# Fitting a minibinder to an NYN domain

The edge of a β-sheet poses a chemical problem. Its backbone groups are already satisfied by water, so a binder that covers them must replace those hydrogen bonds while fitting its side chains to the surrounding surface. Here the edge belongs to an NYN domain-containing protein from the Patescibacteria group, and the binder is a 70-residue miniprotein.

Target sequence: MDIQEFKTQYYFFQPEMYGNIYAFVDFGNVRPWAKDFWPDENRFRFCSEVDIKKLSEVCDWVKPKRKFFYYGHFAKRNDLDINHRLNVRHRSSFFRIDKALKSGFLTKTKEVKVISQYDEDGKFLGKLPKCNFDVEITMDMLMKINKYDSVMLFSGDSDFGELLVI

Starting binder: MKIRIERNGEPIPPDDDDSFFVLILIKNPTEPPPGPNVIIVEDDDDNIVASGHYIPASDPRFLRPPVDDD

The binder's second strand pairs with the target's backbone at V151 and L153, while a loop near its C-terminus lies against the target's helices. Each candidate mutates the incumbent, the best design so far, and is compared with it. Every structure and binding effect here comes from computation, not measurement.

## F20→R

With F20→R, the binder is predicted to bind far better. The phenylalanine, in a loop just before the pairing strand, only grazes the target. Arginine lies against target W33, F37 and G156 and forms a salt bridge with D36, so its long stem and charged tip probably both help. The pose shifts, and binder F21 gains a backbone hydrogen bond with target S155. This becomes the incumbent.

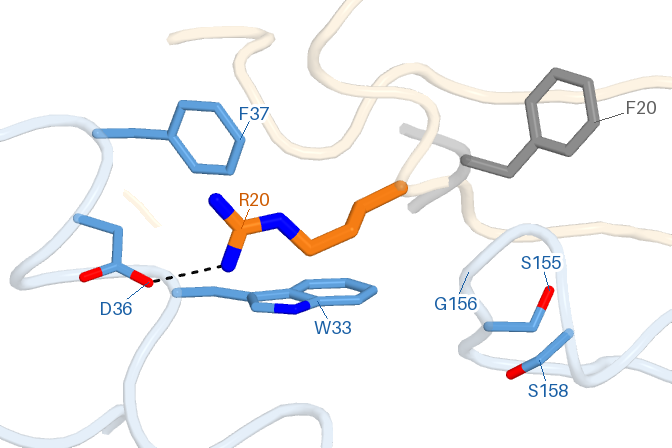
F20→R, with the old side chain gray, the new one orange, and target residues including W33, D36 and F37 blue. Only one of the repeated predictions is pictured each time, with dashes for its possible hydrogen bonds; some don't hold up in repeat predictions, and the text doesn't count them.

## D59→W

D59→W is predicted to weaken binding. The loop aspartate hydrogen-bonds to target Y11 and touches F6, whereas tryptophan meets target M1, W33 and V58. The added nonpolar contact apparently cannot repay the lost interactions, and D59 stays.

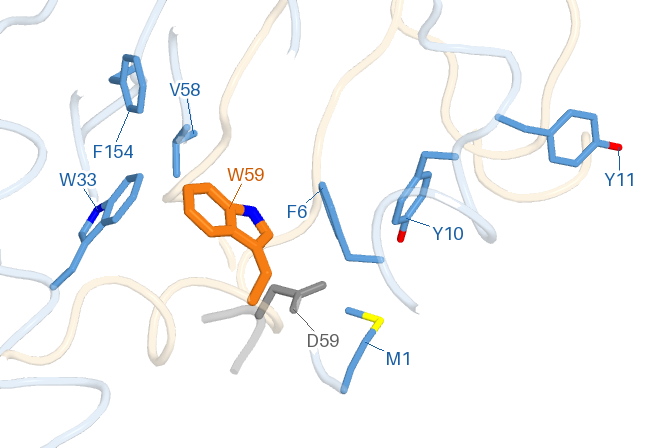
D59→W with target F6, Y11, W33 and V58.

## L25→I/P33→K/I55→L

Predicted affinity falls sharply with L25→I/P33→K/I55→L. Binder I25 keeps the backbone bond to target V151 but loses L163. Binder position 33 moves from target M17 to Y18, and L55 touches target Y10 as well as Y11. Losing L163 may matter, but these modest changes do not clearly explain so large a drop.

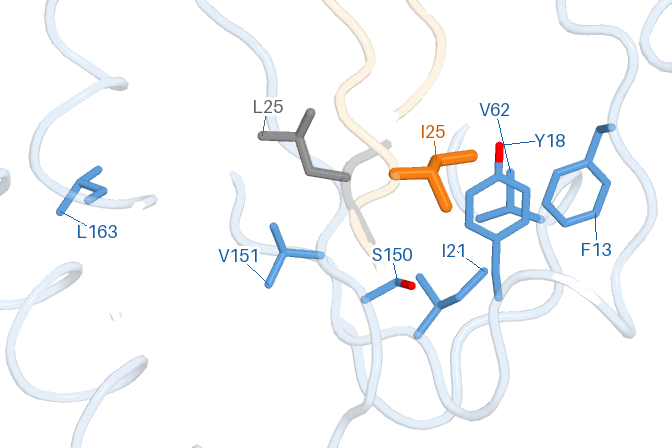
L25→I with target S150, V151 and L163.

## D18→M/K27→F/L63→I

By the model, D18→M/K27→F/L63→I is much less likely to bind. It cannot be placed reliably on the target, so its contacts are unknown. In the incumbent, K27 hydrogen-bonds to the backbone of target I145 and Y148, which a phenylalanine side chain cannot do. That is a plausible cause, although binder D18 and L63 also touch the target.

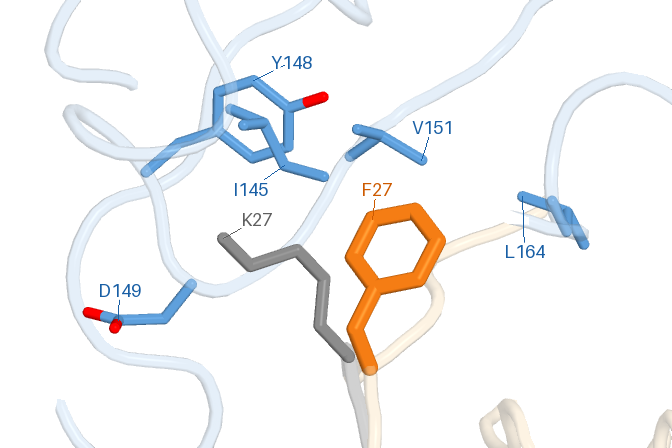
K27→F with target I145, Y148 and D149.

## L63→M

L63→M leaves predicted binding about the same. Methionine keeps target W38 and V58 but gives up leucine's contacts with W33, V50, K54 and L55. This loop position seems to tolerate a looser hydrophobic fit. The incumbent keeps its leucine.

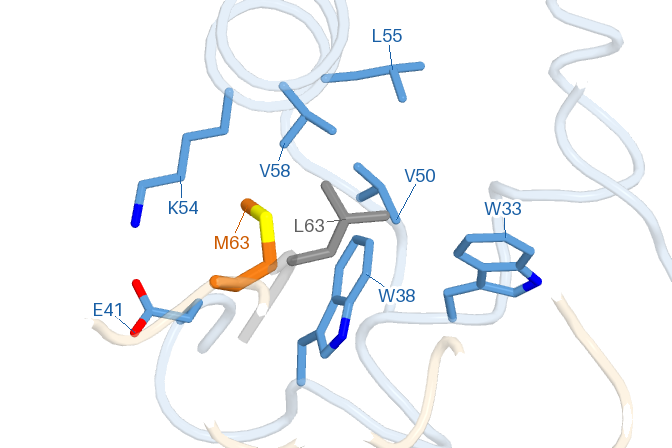
L63→M with target W33, W38, L55 and V58.

## L25→E

The modelled interface deteriorates badly with L25→E. The backbone bond to target V151 survives, but the contact with target L163 disappears. A carboxylate is costly to pull out of water, and this nonpolar patch probably offers nothing in return.

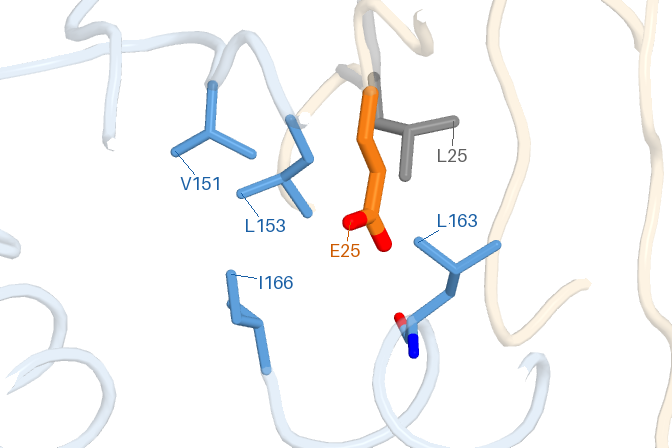
L25→E with target V151, L153 and L163.

## K27→E

K27→E is predicted to bind far worse, and no dependable pose emerges. Lysine donates hydrogen bonds to the backbone of target I145 and Y148 and rests beside D149. Glutamate cannot donate those bonds and would bring negative charge near that aspartate, which likely explains the loss.

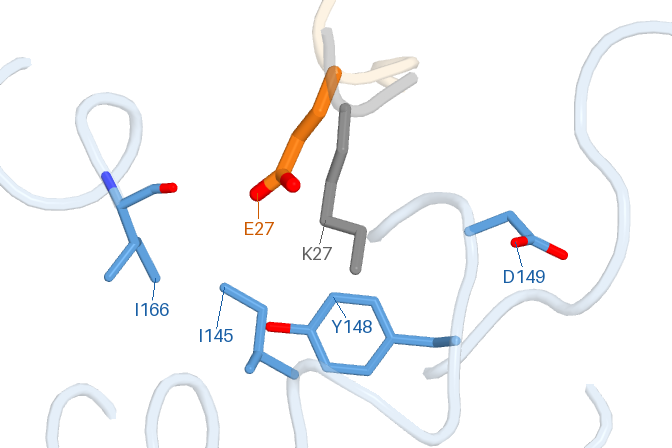
K27→E with target I145, Y148, D149 and I166.

## I26→K

Predicted affinity rises with I26→K. Like isoleucine, lysine at this strand position leans on target Y18, but it also hydrogen-bonds to the backbone of target M17. It appears to preserve the nonpolar contact while adding a polar one. K26 joins R20 in the incumbent.

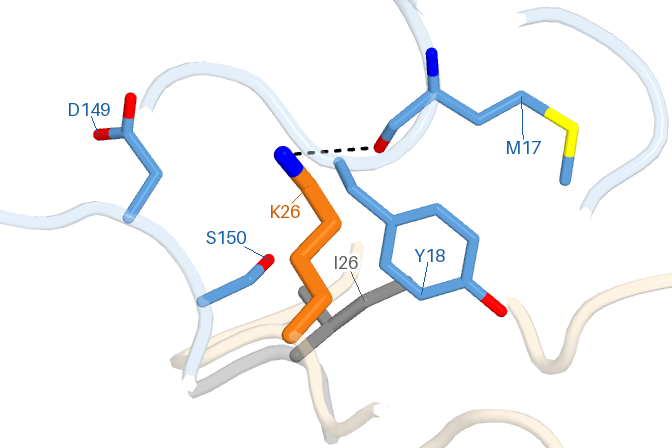
I26→K with target M17 and Y18.

## L23→I/P36→S/L63→E

The candidate L23→I/P36→S/L63→E is predicted to bind worse. In a shifted pose, binder I23 still pairs with target L153 but loses F160. Binder E63 only skims the surface where leucine met target W38, V50 and V58. A new hydrogen bond from S36 to the backbone of target Y10 seems too little compensation, though the effects cannot be separated.

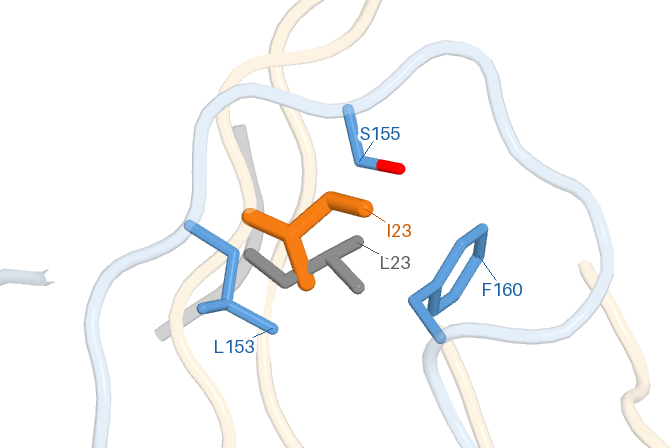
L23→I with target L153, S155 and F160.

## K26→F/P36→F/F62→W

K26→F/P36→F/F62→W is predicted to weaken binding greatly, leaving no trustworthy complex to inspect. Binder F26 cannot make lysine's hydrogen bond to target M17, and W62 may be too large for phenylalanine's place among target W33, V58 and F154. Binder P36 had only brushed target Y10. Any of the mutations could contribute.

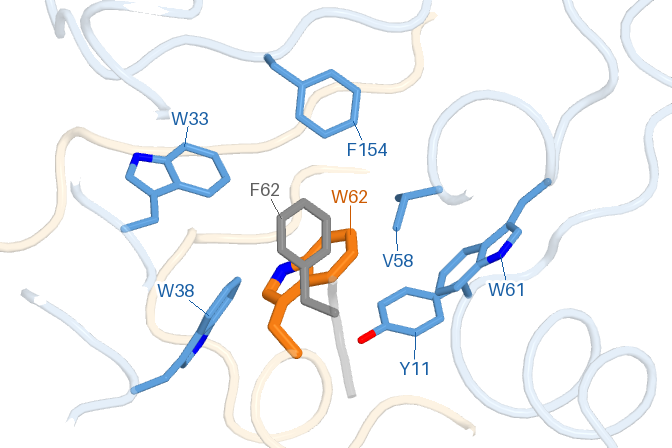
F62→W with target W33, V58, W61 and F154.

## V22→R/S58→L/D69→N

With V22→R/S58→L/D69→N, predicted affinity falls. Binder R22 retains target W33 and F154 but loses M152, position 58 trades target F37 for F6 and W61, and position 69 makes no lasting contact either way. The pose shifts, and binder R20 loses its salt bridge to target D36. A long, charged residue in valine's hydrophobic seat may be responsible.

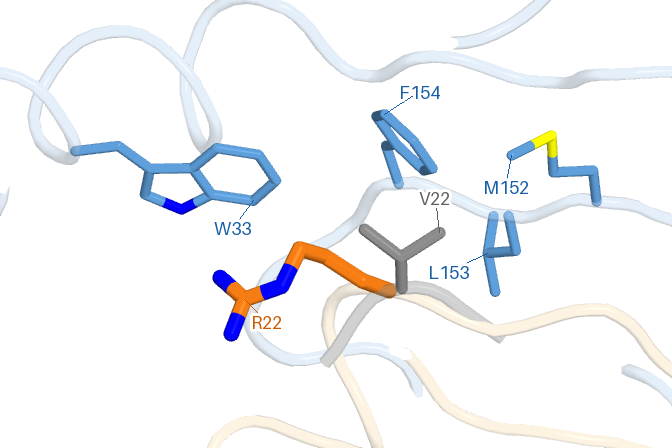
V22→R with target W33, M152 and F154.

## F21→G/L25→V/R64→L

The modelled interface improves with F21→G/L25→V/R64→L. Binder R64 had no stable partner, but in the shifted pose L64 nestles among target W33, V50, L55, V58 and F154. Binder G21 loses target F160 while keeping the backbone bond to S155, and V25 holds both target V151 and L163. Filling the hydrophobic pocket is an appealing explanation, though no candidate isolates it. All three mutations pass into the incumbent.

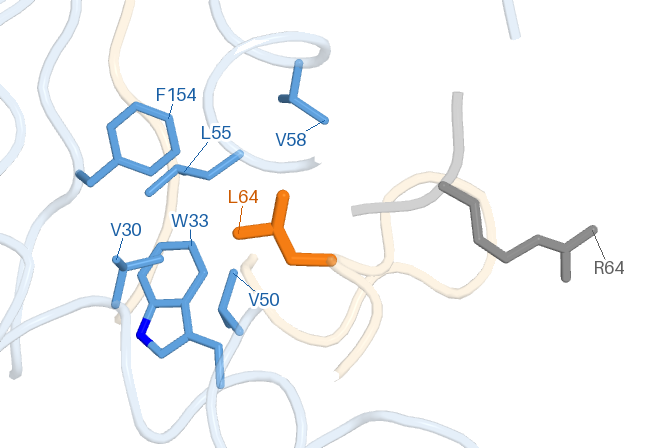
R64→L, with the old binder overlaid on the new pose, among target W33, V50, L55, V58 and F154.

## L23→F

L23→F makes the design less likely to bind, by the model. The ring keeps target F160 and reaches S155, but it loses leucine's packing against target L153, although the backbone bond remains. Nearby, binder V25 loses target L163, suggesting that the extra bulk disturbs the strand's fit.

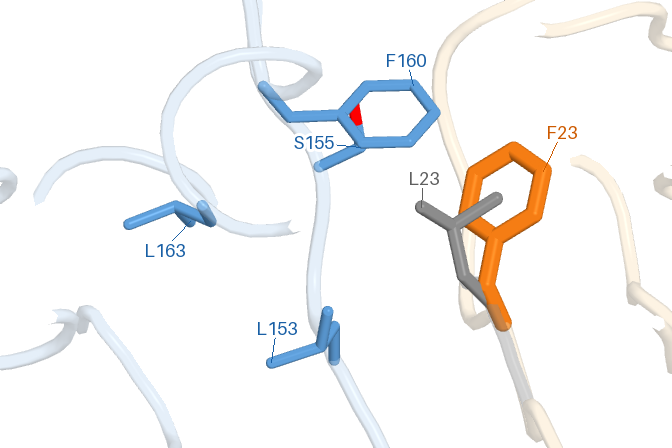
L23→F with target L153, S155, F160 and L163.

## P33→F

P33→F lowers predicted affinity. The loop proline hardly reaches target Y18, while phenylalanine touches both M17 and Y18. Elsewhere, binder I24 loses target F13 and binder V41 loses target L163, though other contacts form. The contacts give no clear explanation; proline may help shape the loop.

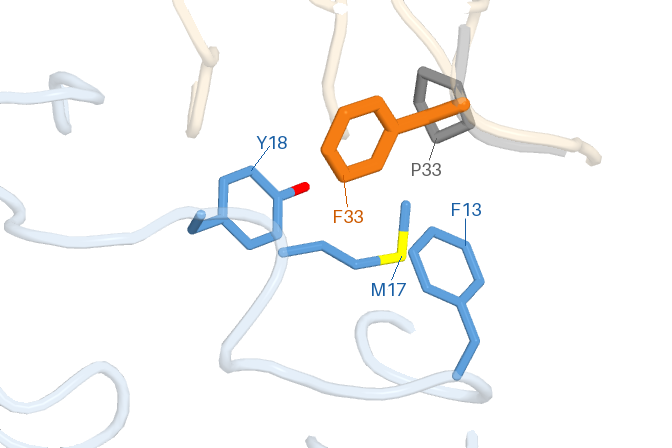
P33→F with target F13, M17 and Y18.

## P65→A

The modelled interface deteriorates with P65→A. Proline sits against target W38 and K54 and makes a backbone hydrogen bond with D51. Alanine has only a bond from its backbone to target K54. The ring probably supplies both nonpolar surface and a useful backbone shape.

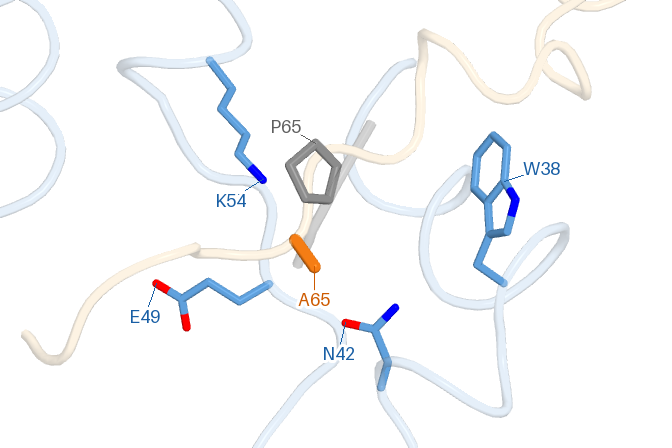
P65→A with target W38, E49 and K54.

## G35→M/A57→I/S58→E

G35→M/A57→I/S58→E is predicted to bind much worse. Binder position 35 remains only loosely in touch with target F12. As the pose shifts, binder I57 keeps target W33 but loses F37, which binder E58 now scarcely reaches. Small residues may let this loop approach the aromatic rings, but no single mutation can be blamed.

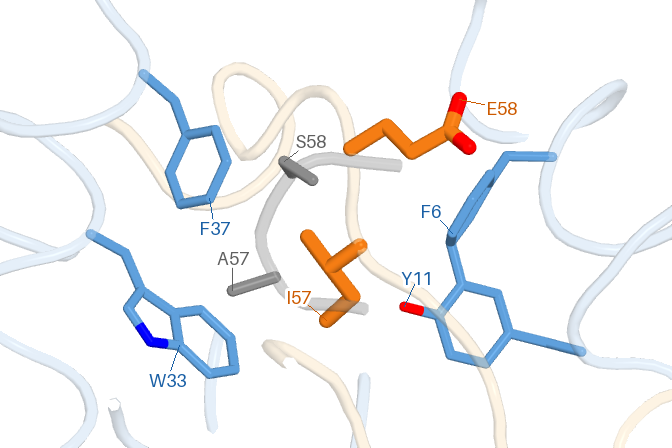
A57→I/S58→E with target F6, Y11, W33 and F37.

## F20→R/F21→G/L25→V/I26→K/R64→L

The best design overall carries these five mutations and is predicted to bind far better than the start, with a confidently modelled interface.

Final binder: MKIRIERNGEPIPPDDDDSRGVLIVKKNPTEPPPGPNVIIVEDDDDNIVASGHYIPASDPRFLLPPVDDD

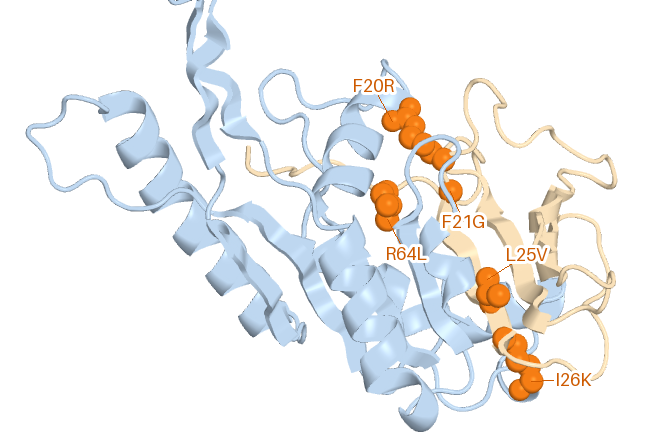
The final complex, with the target pale blue, the binder pale orange and side chains that differ from the start as orange spheres.

## What this target wants from a binder

The predictions favor a strand whose positions 21, 23, 25 and 27 pair with the backbone of target S155, L153, V151 and D149. Its middle suits modest hydrophobic side chains: valine at 22, leucine at 23, and leucine or valine at 25, against target L163. Its ends suit long, positive ones, with binder R20 reaching target D36, and binder K26 and K27 donating hydrogen bonds to the target's backbone.

Along the target's helices, the favored binder has small residues at 57 and 58, aspartate at 59 for target Y11, leucine at 64 in the pocket beside target W33, and proline at 65 against target W38. Position 63 accepts leucine or methionine.

The predictions argue most clearly against glutamate at binder positions 25 and 27. They also disfavor the aromatics tried at 23, 33 and 59, each of which gains new contacts yet lowers predicted affinity.